Minibinder edits against a bacterial hemerythrin domain-containing protein

The target is a bacterial hemerythrin domain-containing protein.

Target sequence: MEDPMCDHCGCREYPPIAELSADHVEILALAEQLATATRHGTPVDAAGRDRLRSLLEVHAAKEEVGLYPLLIAQMGEQADAYSHLEEEHRDIARAIDAGCFEHHAFYALQRHVEEEEEILFSSALFWFDGDTWDELEAVHRGLPSSPTDVG

Starting binder sequence: RLGADATVEVETEDTPLVLHRRIVIRAGDERYLVHFIQQKGSSEVLLRIEVGGRILRAIVDRGRLTVSPDLTPDEAEAVAAVAAVVERVERRAR

The two are predicted to dock like this:
Amino acid sequence: MEDPMCDHCGCREYPPIAELSADHVEILALAEQLATATRHGTPVDAAGRDRLRSLLEVHAAKEEVGLYPLLIAQMGEQADAYSHLEEEHRDIARAIDAGCFEHHAFYALQRHVEEEEEILFSSALFWFDGDTWDELEAVHRGLPSSPTDVG
Amino acid sequence: RLGADATVEVETEDTPLVLHRRIVIRAGDERYLVHFIQQKGSSEVLLRIEVGGRILRAIVDRGRLTVSPDLTPDEAEAVAAVAAVVERVERRAR
């Protein structure tokens, strides 16, 4: 099957979206490893779990500080338009912290990513102007580029 | 404006949540890049049209076209021409 998101839609040509989409790929790959260990009853790779948790934290900050508020502003949405996605970040973080990442938690993560990739990224493509893209990029520059990159 | 000799290339991403088409229209030396975006369950089609270094936006909802009220005559003509191409693409896809 194809990548989770196809590049022909054009939204990944914008660096902030390409960055978020790349985060999604890595988050899903790490989360799948945790889900596999849970399914097989094997010990959780603590380093992999810690990496996933740190990556999610930085990624969620990009969305909650940048993407979501900018979408709300440009589309004229209510302040709580994406509160369900923010709560899902907390739910996913709790599942990771529990160290037992059940099939339902992995499925919930997949649907969370799908909503962002399909609905939010295409909305940004339509609604964002050049100044808005610059603002989103500035948010990303103000955050760590990787959870393992402290410099 | 967009005659019968215009070429139209369509790439479609049809997912459970969104229908997204990238439509490239070439008419002579002019090139239009159109993003057709429709969330599943919505009657609204969002059209983002790149032409001549400009971006024009339109919403089509059950045949009703909504655009910025301050479009120049050339921009209004471009939007109308693109909307006609989009209608033909959708008809063929049915």
């Amino acid at each position: 099957m194809e990548d989770p998101m196809c590049d022909h839609c054009g939204c990944r040509e914008y660096p902030p979206i390409a960055e978020l989409s790349a985060d999604h790929v890595e988050i899903l790959a790490l989360a799948e490893q945790l889900a596999t260990a849970t399914r097989h009853g094997t010990p959780v790779d603590a380093a992999g779990r810690d990496r996933l948790r740190s990556l999610l934290e930085v990624h969620a900050a990009k969305e909650e500080v940048g993407l979501y508020p900018l979408l709300i502003a440009q589309m004229g949405e209510q302040a709580d338009a994406y509160s369900h996605l923010e709560e899902e970040h907390r739910d996913i973080a709790r599942a990771i912290d529990a160290g037992c990442f059940e099939h339902h938690a992995f499925y919930a993560l997949q649907r969370h990513v799908e909503e962002e990739e399909e609905i939010l990224f295409s909305s940004a493509l339509f609604w964002f102007d050049g100044d808005t893209w610059d603002e989103l990029e500035a948010v990303h520059r103000g955050l760590p580029s990787s959870p393992t990159d402290v410099g | 404006r967009l005659g019968a000799d215009a070429t139209v290339e369509v790439e479609t991403e049809d997912t459970p949540l969104v229908l997204h088409r990238r439509i490239v229209i070439r008419a002579g030396d002019e090139r239009y890049l159109v993003h057709f975006i429709q969330q599943k369950g919505s009657s609204e089609v969002l059209l983002r049209i790149e032409v001549g270094g400009r971006i024009l936006r339109a919403i089509v909802d059950r045949g009703r076209l909504t655009v910025s009220p301050d479009l120049t005559p050339d921009e209004a003509e471009a939007v109308a021409a693109v909307a006609a191409v989009v209608e033909r693409v959708e008809r063929r896809a049915r």

Every structure and effect described here is computed by a prediction model, not measured.

The first step is Q39E, which, per the model, probably impairs recognition of the target. Q39, on the binder's third strand, rests against the target's I119, while glutamate only grazes it. The two side chains are similar in size, so charge is the likely problem: this part of the target already carries E114, E115 and E118. The starting design remains the running best.

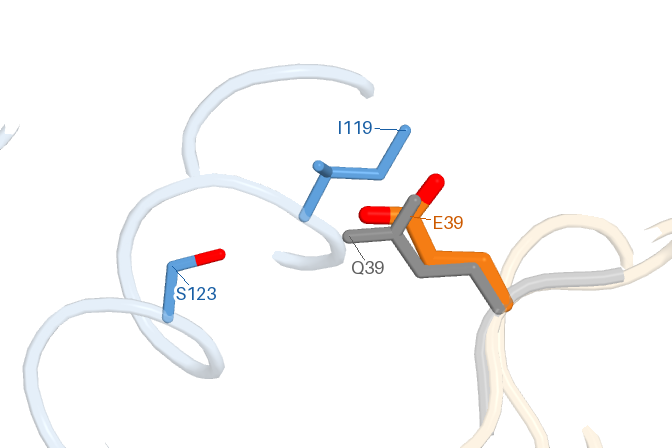
Q39E beside the target's I119 and S123, with the old side chain in gray, the new one in orange and target residues in blue. The close-ups each come from a single predicted structure, whose polar contacts are dashed; the description keeps to bonds found in a majority of the models.

I'd call R57M a heavy loser for predicted binding. R57, on the binder's fifth strand, hydrogen bonds to the backbone of the target's F126 and F128 and lies against F126. Methionine is long and flexible but cannot donate those bonds, which may be why the model finds no reliable placement for the variant. R57 stays.

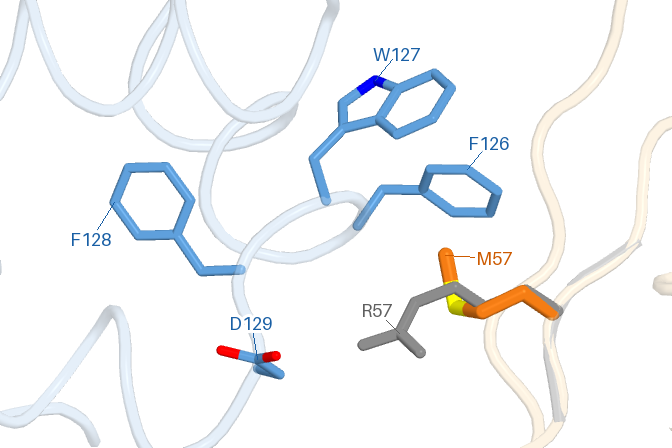
R57M laid onto the earlier design's pose, with the target's F126, W127, F128 and D129.

It seems that L46H, when placed in the running best, is very unfavorable to predicted binding. L46, on the binder's fourth strand, makes a hydrophobic contact with the target's F126. With histidine there, the complex has no dependable pose to inspect. A polar ring is plausibly a poor partner for this greasy patch, and the edit is dropped.

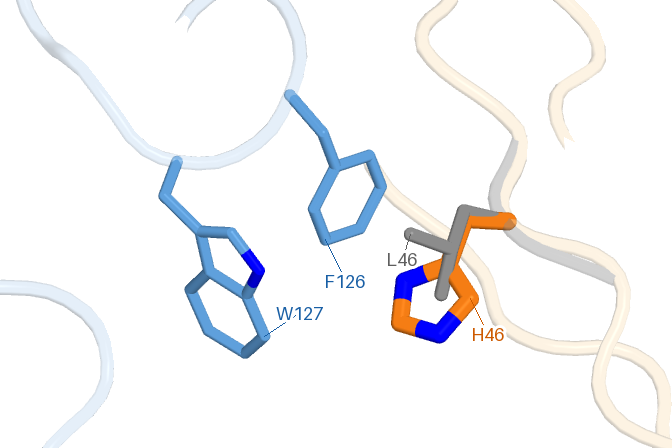
L46H laid onto the earlier design's pose, near the target's F126 and W127.

Now, when it comes to T15S, modelled binding gets better. T15, in the loop between the binder's first two strands, touches the target's E118 and hydrogen bonds to it. Serine keeps the contact without the bond, and the binder's neighboring P16 now meets the target's E114. Removing threonine's methyl group may let the loop settle more comfortably against the helix. T15S joins the running best.

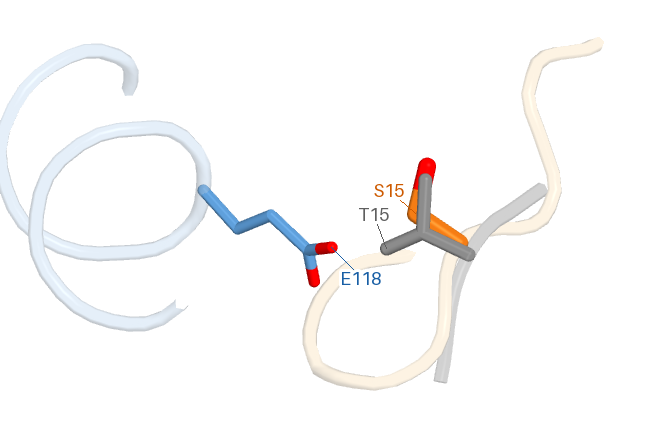
T15S next to the target's E118.

The predicted grip of the T12W variant on the target loosens sharply. Neither threonine nor tryptophan at this spot on the binder's first strand makes a lasting target contact. In the nearby loop, the binder's S15 gains a hydrogen bond to the target's E118, and L17 loses contact with the target's E115. These small shifts do not explain so large a drop. T12 is kept.

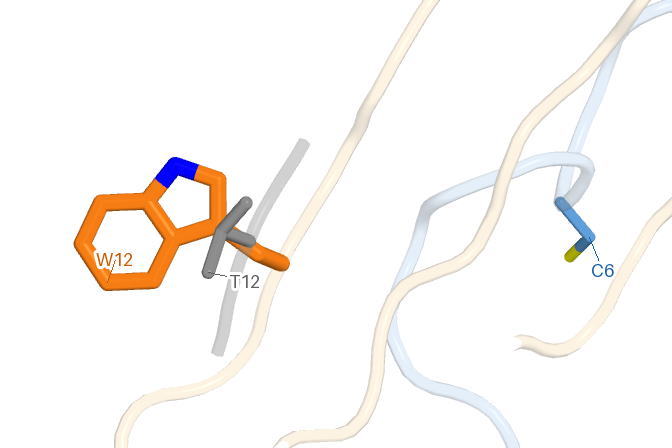
T12W with the target's C6.

Honestly, the P16S mutant looks like an improvement in the prediction. The binder's proline simply leans on the target's E114, whereas serine hydrogen bonds to E114 and uses its backbone to bond to the target's E118. Serine offers a hydroxyl and a backbone NH, both missing from proline and both well suited to carboxylates. The binder's I59 also picks up the target's F126. The running best is now T15S/P16S.

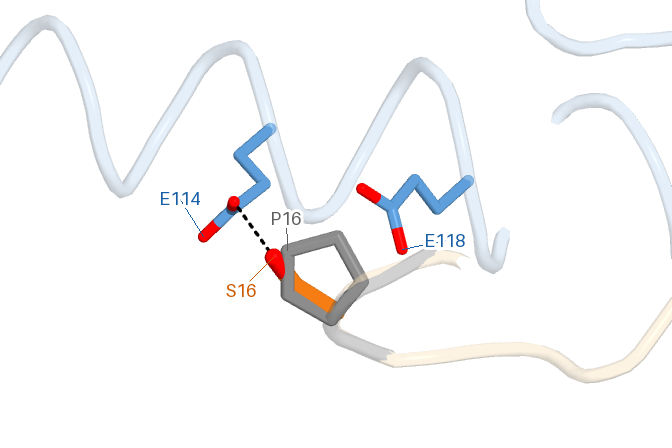
P16S with the target's E114 and E118.

Per the model, I37L probably does severe harm to recognition of the target. I37, on the binder's third strand, sits against the target's S122, and the leucine variant cannot be placed with confidence. The two residues are isomers, which points to shape: isoleucine branches at the beta carbon, a feature that favors strands and may suit the space here. I37 stays.

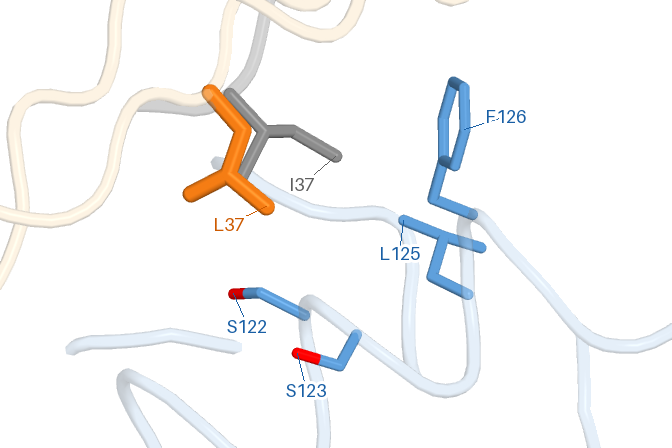
I37L with the target's S122, S123, L125 and F126.

I'd call S15T a loser for predicted binding. Putting threonine back restores the hydrogen bond from binder position 15 to the target's E118. However, the binder's S16 loses its bonds to the target's E114 and E118, L17 leaves the target's E115, and the binder's E50 comes close to the target's like-charged E13. The arrangement of the whole loop appears to matter more than the one bond regained, and serine is retained.

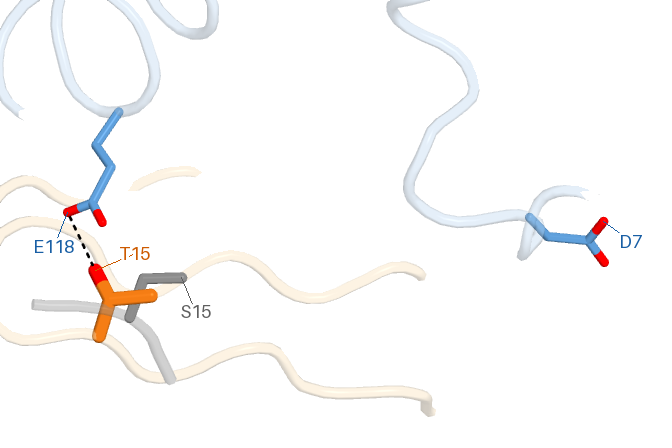
S15T with the target's D7 and E118.

It seems that I37M, in the running best, is strongly unfavorable to computed binding. Methionine still touches the target's S122, as isoleucine does. Elsewhere, the binder's S16 loses its backbone bond to the target's E118, and the binder's E50 approaches the target's E13. As with leucine, being hydrophobic is evidently not enough to replace the branched shape of isoleucine. The edit is discarded.

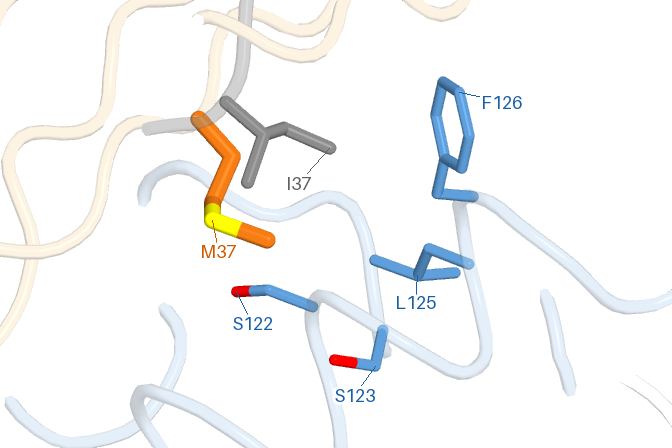
I37M with the target's S122, S123, L125 and F126.

Now, when it comes to L46W, predicted binding gets better. Where the binder's leucine reaches only the target's F126, tryptophan spreads across M75, S123, F126 and W127. The binder's Q39 also gains a hydrogen bond to the target's S123, and its H20 meets the target's H8. Given the histidine result, the benefit probably comes from a broad, mostly nonpolar surface and not just from having a ring. The running best becomes T15S/P16S/L46W.

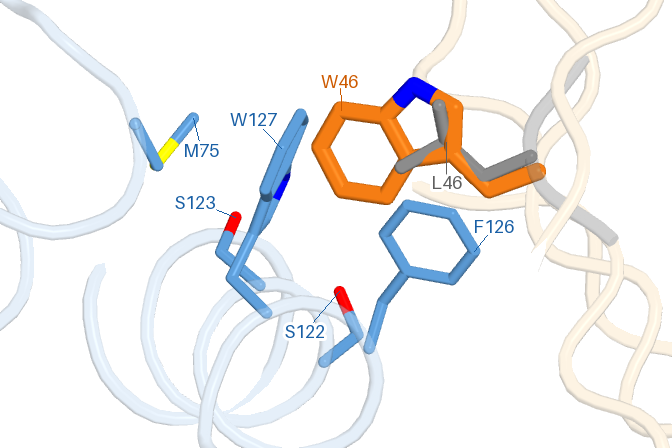
L46W among the target's M75, S122, S123, F126 and W127.

The modelled grip of the R48E variant loosens drastically. R48, on the binder's fourth strand, hydrogen bonds to the target's Y14 and to the backbone of L125, while lying along L125 and F126. The glutamate variant yields no trustworthy pose. A shorter, negative side chain that cannot donate to a backbone carbonyl would be expected to undo this anchor. R48 stays.

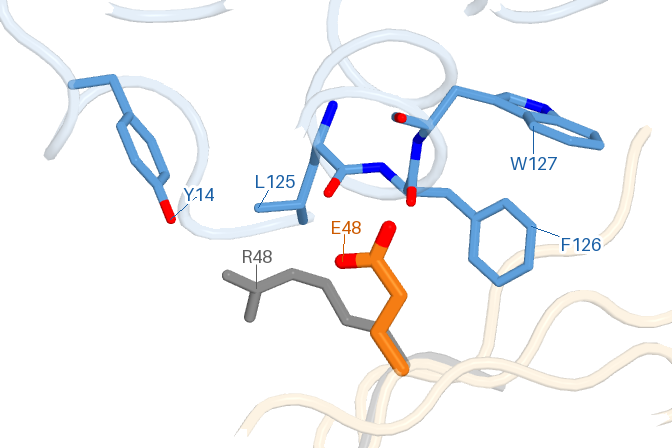
R48E laid onto the earlier design's pose, with the target's Y14, L125, F126 and W127.

Honestly, the L47Q mutant looks like a big step backward in the model. Both side chains, on the binder's fourth strand, only brush the target's F126, yet the binder shifts position. Its S16 loses the backbone bond to the target's E118, and its V18 and H20 part from the target's I119 and H8, respectively. Since strand side chains alternate sides, L47 probably points away from W46 and R48 and supports the fold that presents them. Leucine is kept.

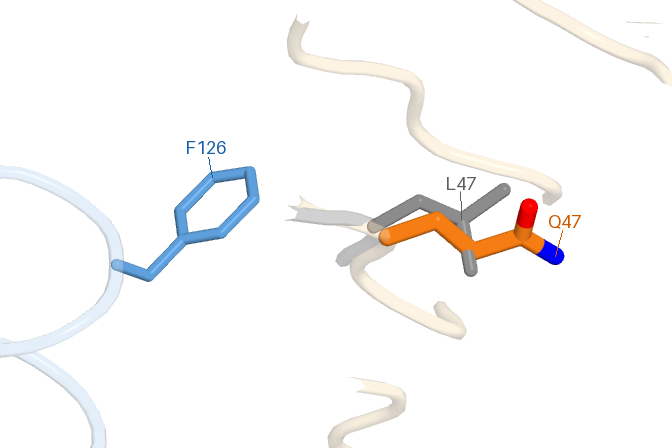
L47Q near the target's F126.

Per the model, A58L probably leaves recognition of the target intact. Alanine and leucine alike make only glancing contact with the target's F126 from the binder's fifth strand. The binder's S15 gains contact with the target's E118, while the binder's H20 loses the target's H8 and Q39 loses its bond to the target's S123. The extra bulk finds no new target surface, and the running best is unchanged.

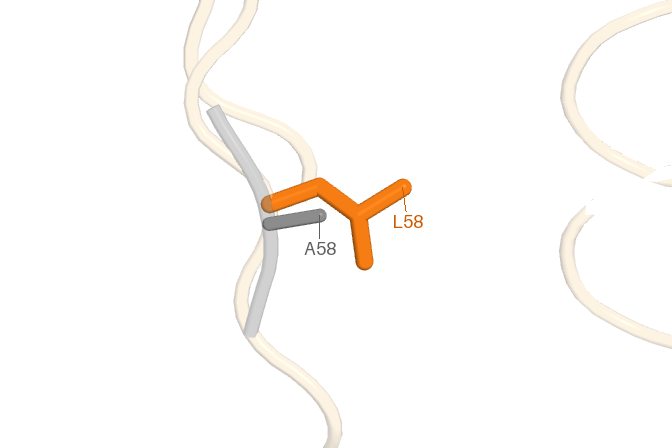
A58L, with no target residue close enough to be drawn.

I'd call E13A neutral for predicted binding. The binder's E13, on the first strand, touches the target's H8, and alanine does so too. The binder's S15 gains a hydrogen bond to the target's E118, and H20 loses its packing against H8. The carboxylate appears to add little here, but removing it brings no clear gain, so the edit is not carried forward.

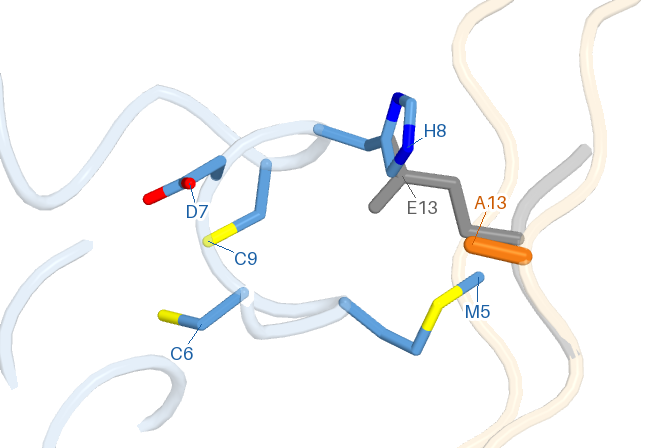
E13A beside the target's M5, C6, D7, H8 and C9.

It seems that E13T, when placed in the running best, is inconsequential for modelled binding. Threonine gives up the contact with the target's H8 and forms no stable replacement, while the binder's E50 moves near the target's own E13. This suggests that even the H8 contact from this position is dispensable. The binder keeps its glutamate.

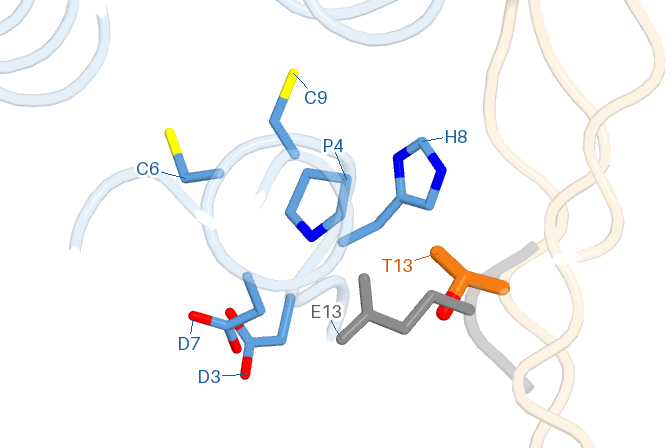
E13T with the target's D3, P4, C6, D7, H8 and C9.

Now, when it comes to I37A, predicted binding gets much worse. In the running best, the binder's I37 only skims the target's S122, L125 and F126, and alanine keeps no regular contact. The binder's S16 gains a bond to the target's E118, but H20 loses its packing on the target's C9, H35 its bond to the C9 backbone, and Q39 its bond to the target's S123. Together with leucine and methionine, this suggests that isoleucine's particular shape holds its neighbors in position. I37 is retained.

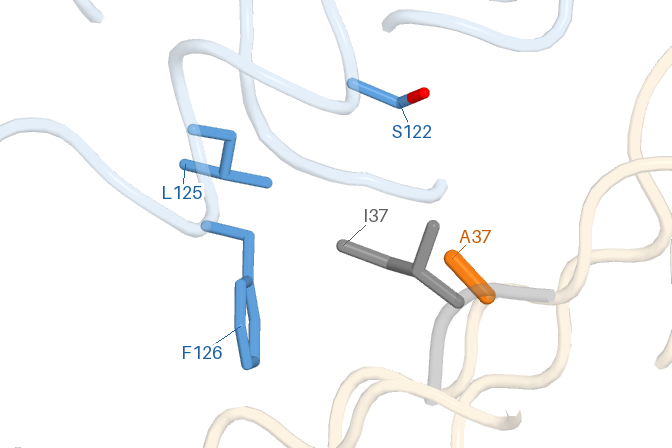
I37A with the target's S122, L125 and F126.

The computed grip of the E13V variant neither tightens nor loosens appreciably. Valine, like threonine, loses the binder's contact with the target's H8 at this position, while the binder's S15 gains contact with the target's E118. Charged, polar and nonpolar residues all fare about equally here, as expected for a peripheral site. The running best stands.

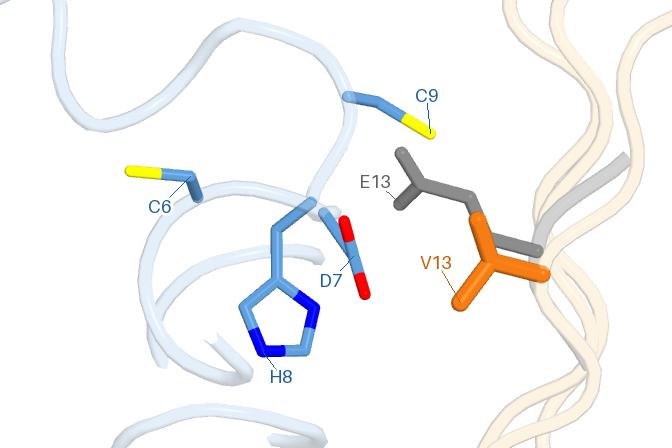
E13V with the target's C6, D7, H8 and C9.

Honestly, the R57V mutant looks like a major step backward for predicted binding. Valine has neither the reach nor the donors with which the binder's arginine bonds to the backbone of the target's F126 and F128, and no convincing pose emerges. Methionine fares similarly despite its length, so the guanidinium group is probably what counts. R57 stays.

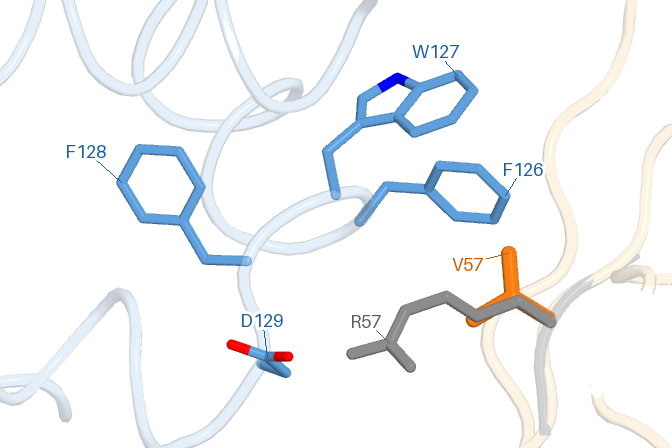
R57V laid onto the earlier design's pose, with the target's F126, W127, F128 and D129.

The best design overall is T15S/P16S/L46W, which has a confidently modelled interface and is predicted to bind far better than the start.

Final binder sequence: RLGADATVEVETEDSSLVLHRRIVIRAGDERYLVHFIQQKGSSEVWLRIEVGGRILRAIVDRGRLTVSPDLTPDEAEAVAAVAAVVERVERRAR

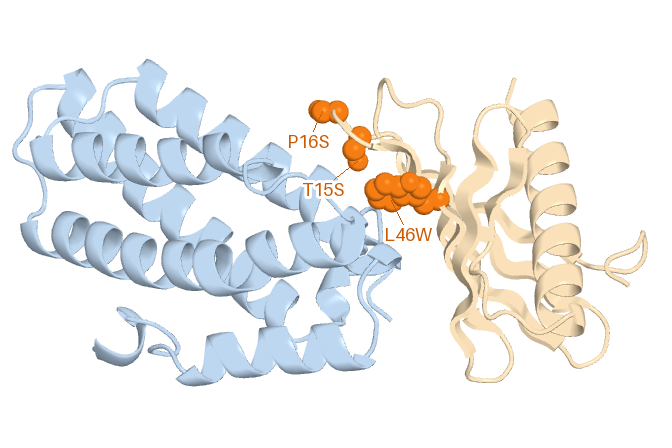
The whole final complex, with the target in pale blue, the binder in pale orange and the side chains that differ from the start as orange spheres.

The predictions favor a binder that surrounds the target's F126 with both nonpolar surface and hydrogen bond donors. That means a tryptophan at binder position 46, which also covers the target's M75 and W127, and arginines at 48 and 57 to bond to the target's Y14 and the backbone of L125, F126 and F128. Against the target's acidic E114 and E118, they favor serines at binder positions 15 and 16, with the second supplying side-chain and backbone bonds. The binder's L17 and V18 pack along the same helix, and its H20 and H35 bond to the backbone of the target's C9, though none of these four is varied.

Behind these contacts, the predictions favor isoleucine at binder position 37, leucine at 47 and neutral glutamine at 39, while 13 and 58 tolerate the changes tried. They argue against replacing either arginine, reshaping I37, or putting acid at 39, a polar residue at 46 or 47, or tryptophan at 12. Having little direct contact with the target does not make a position safe to edit.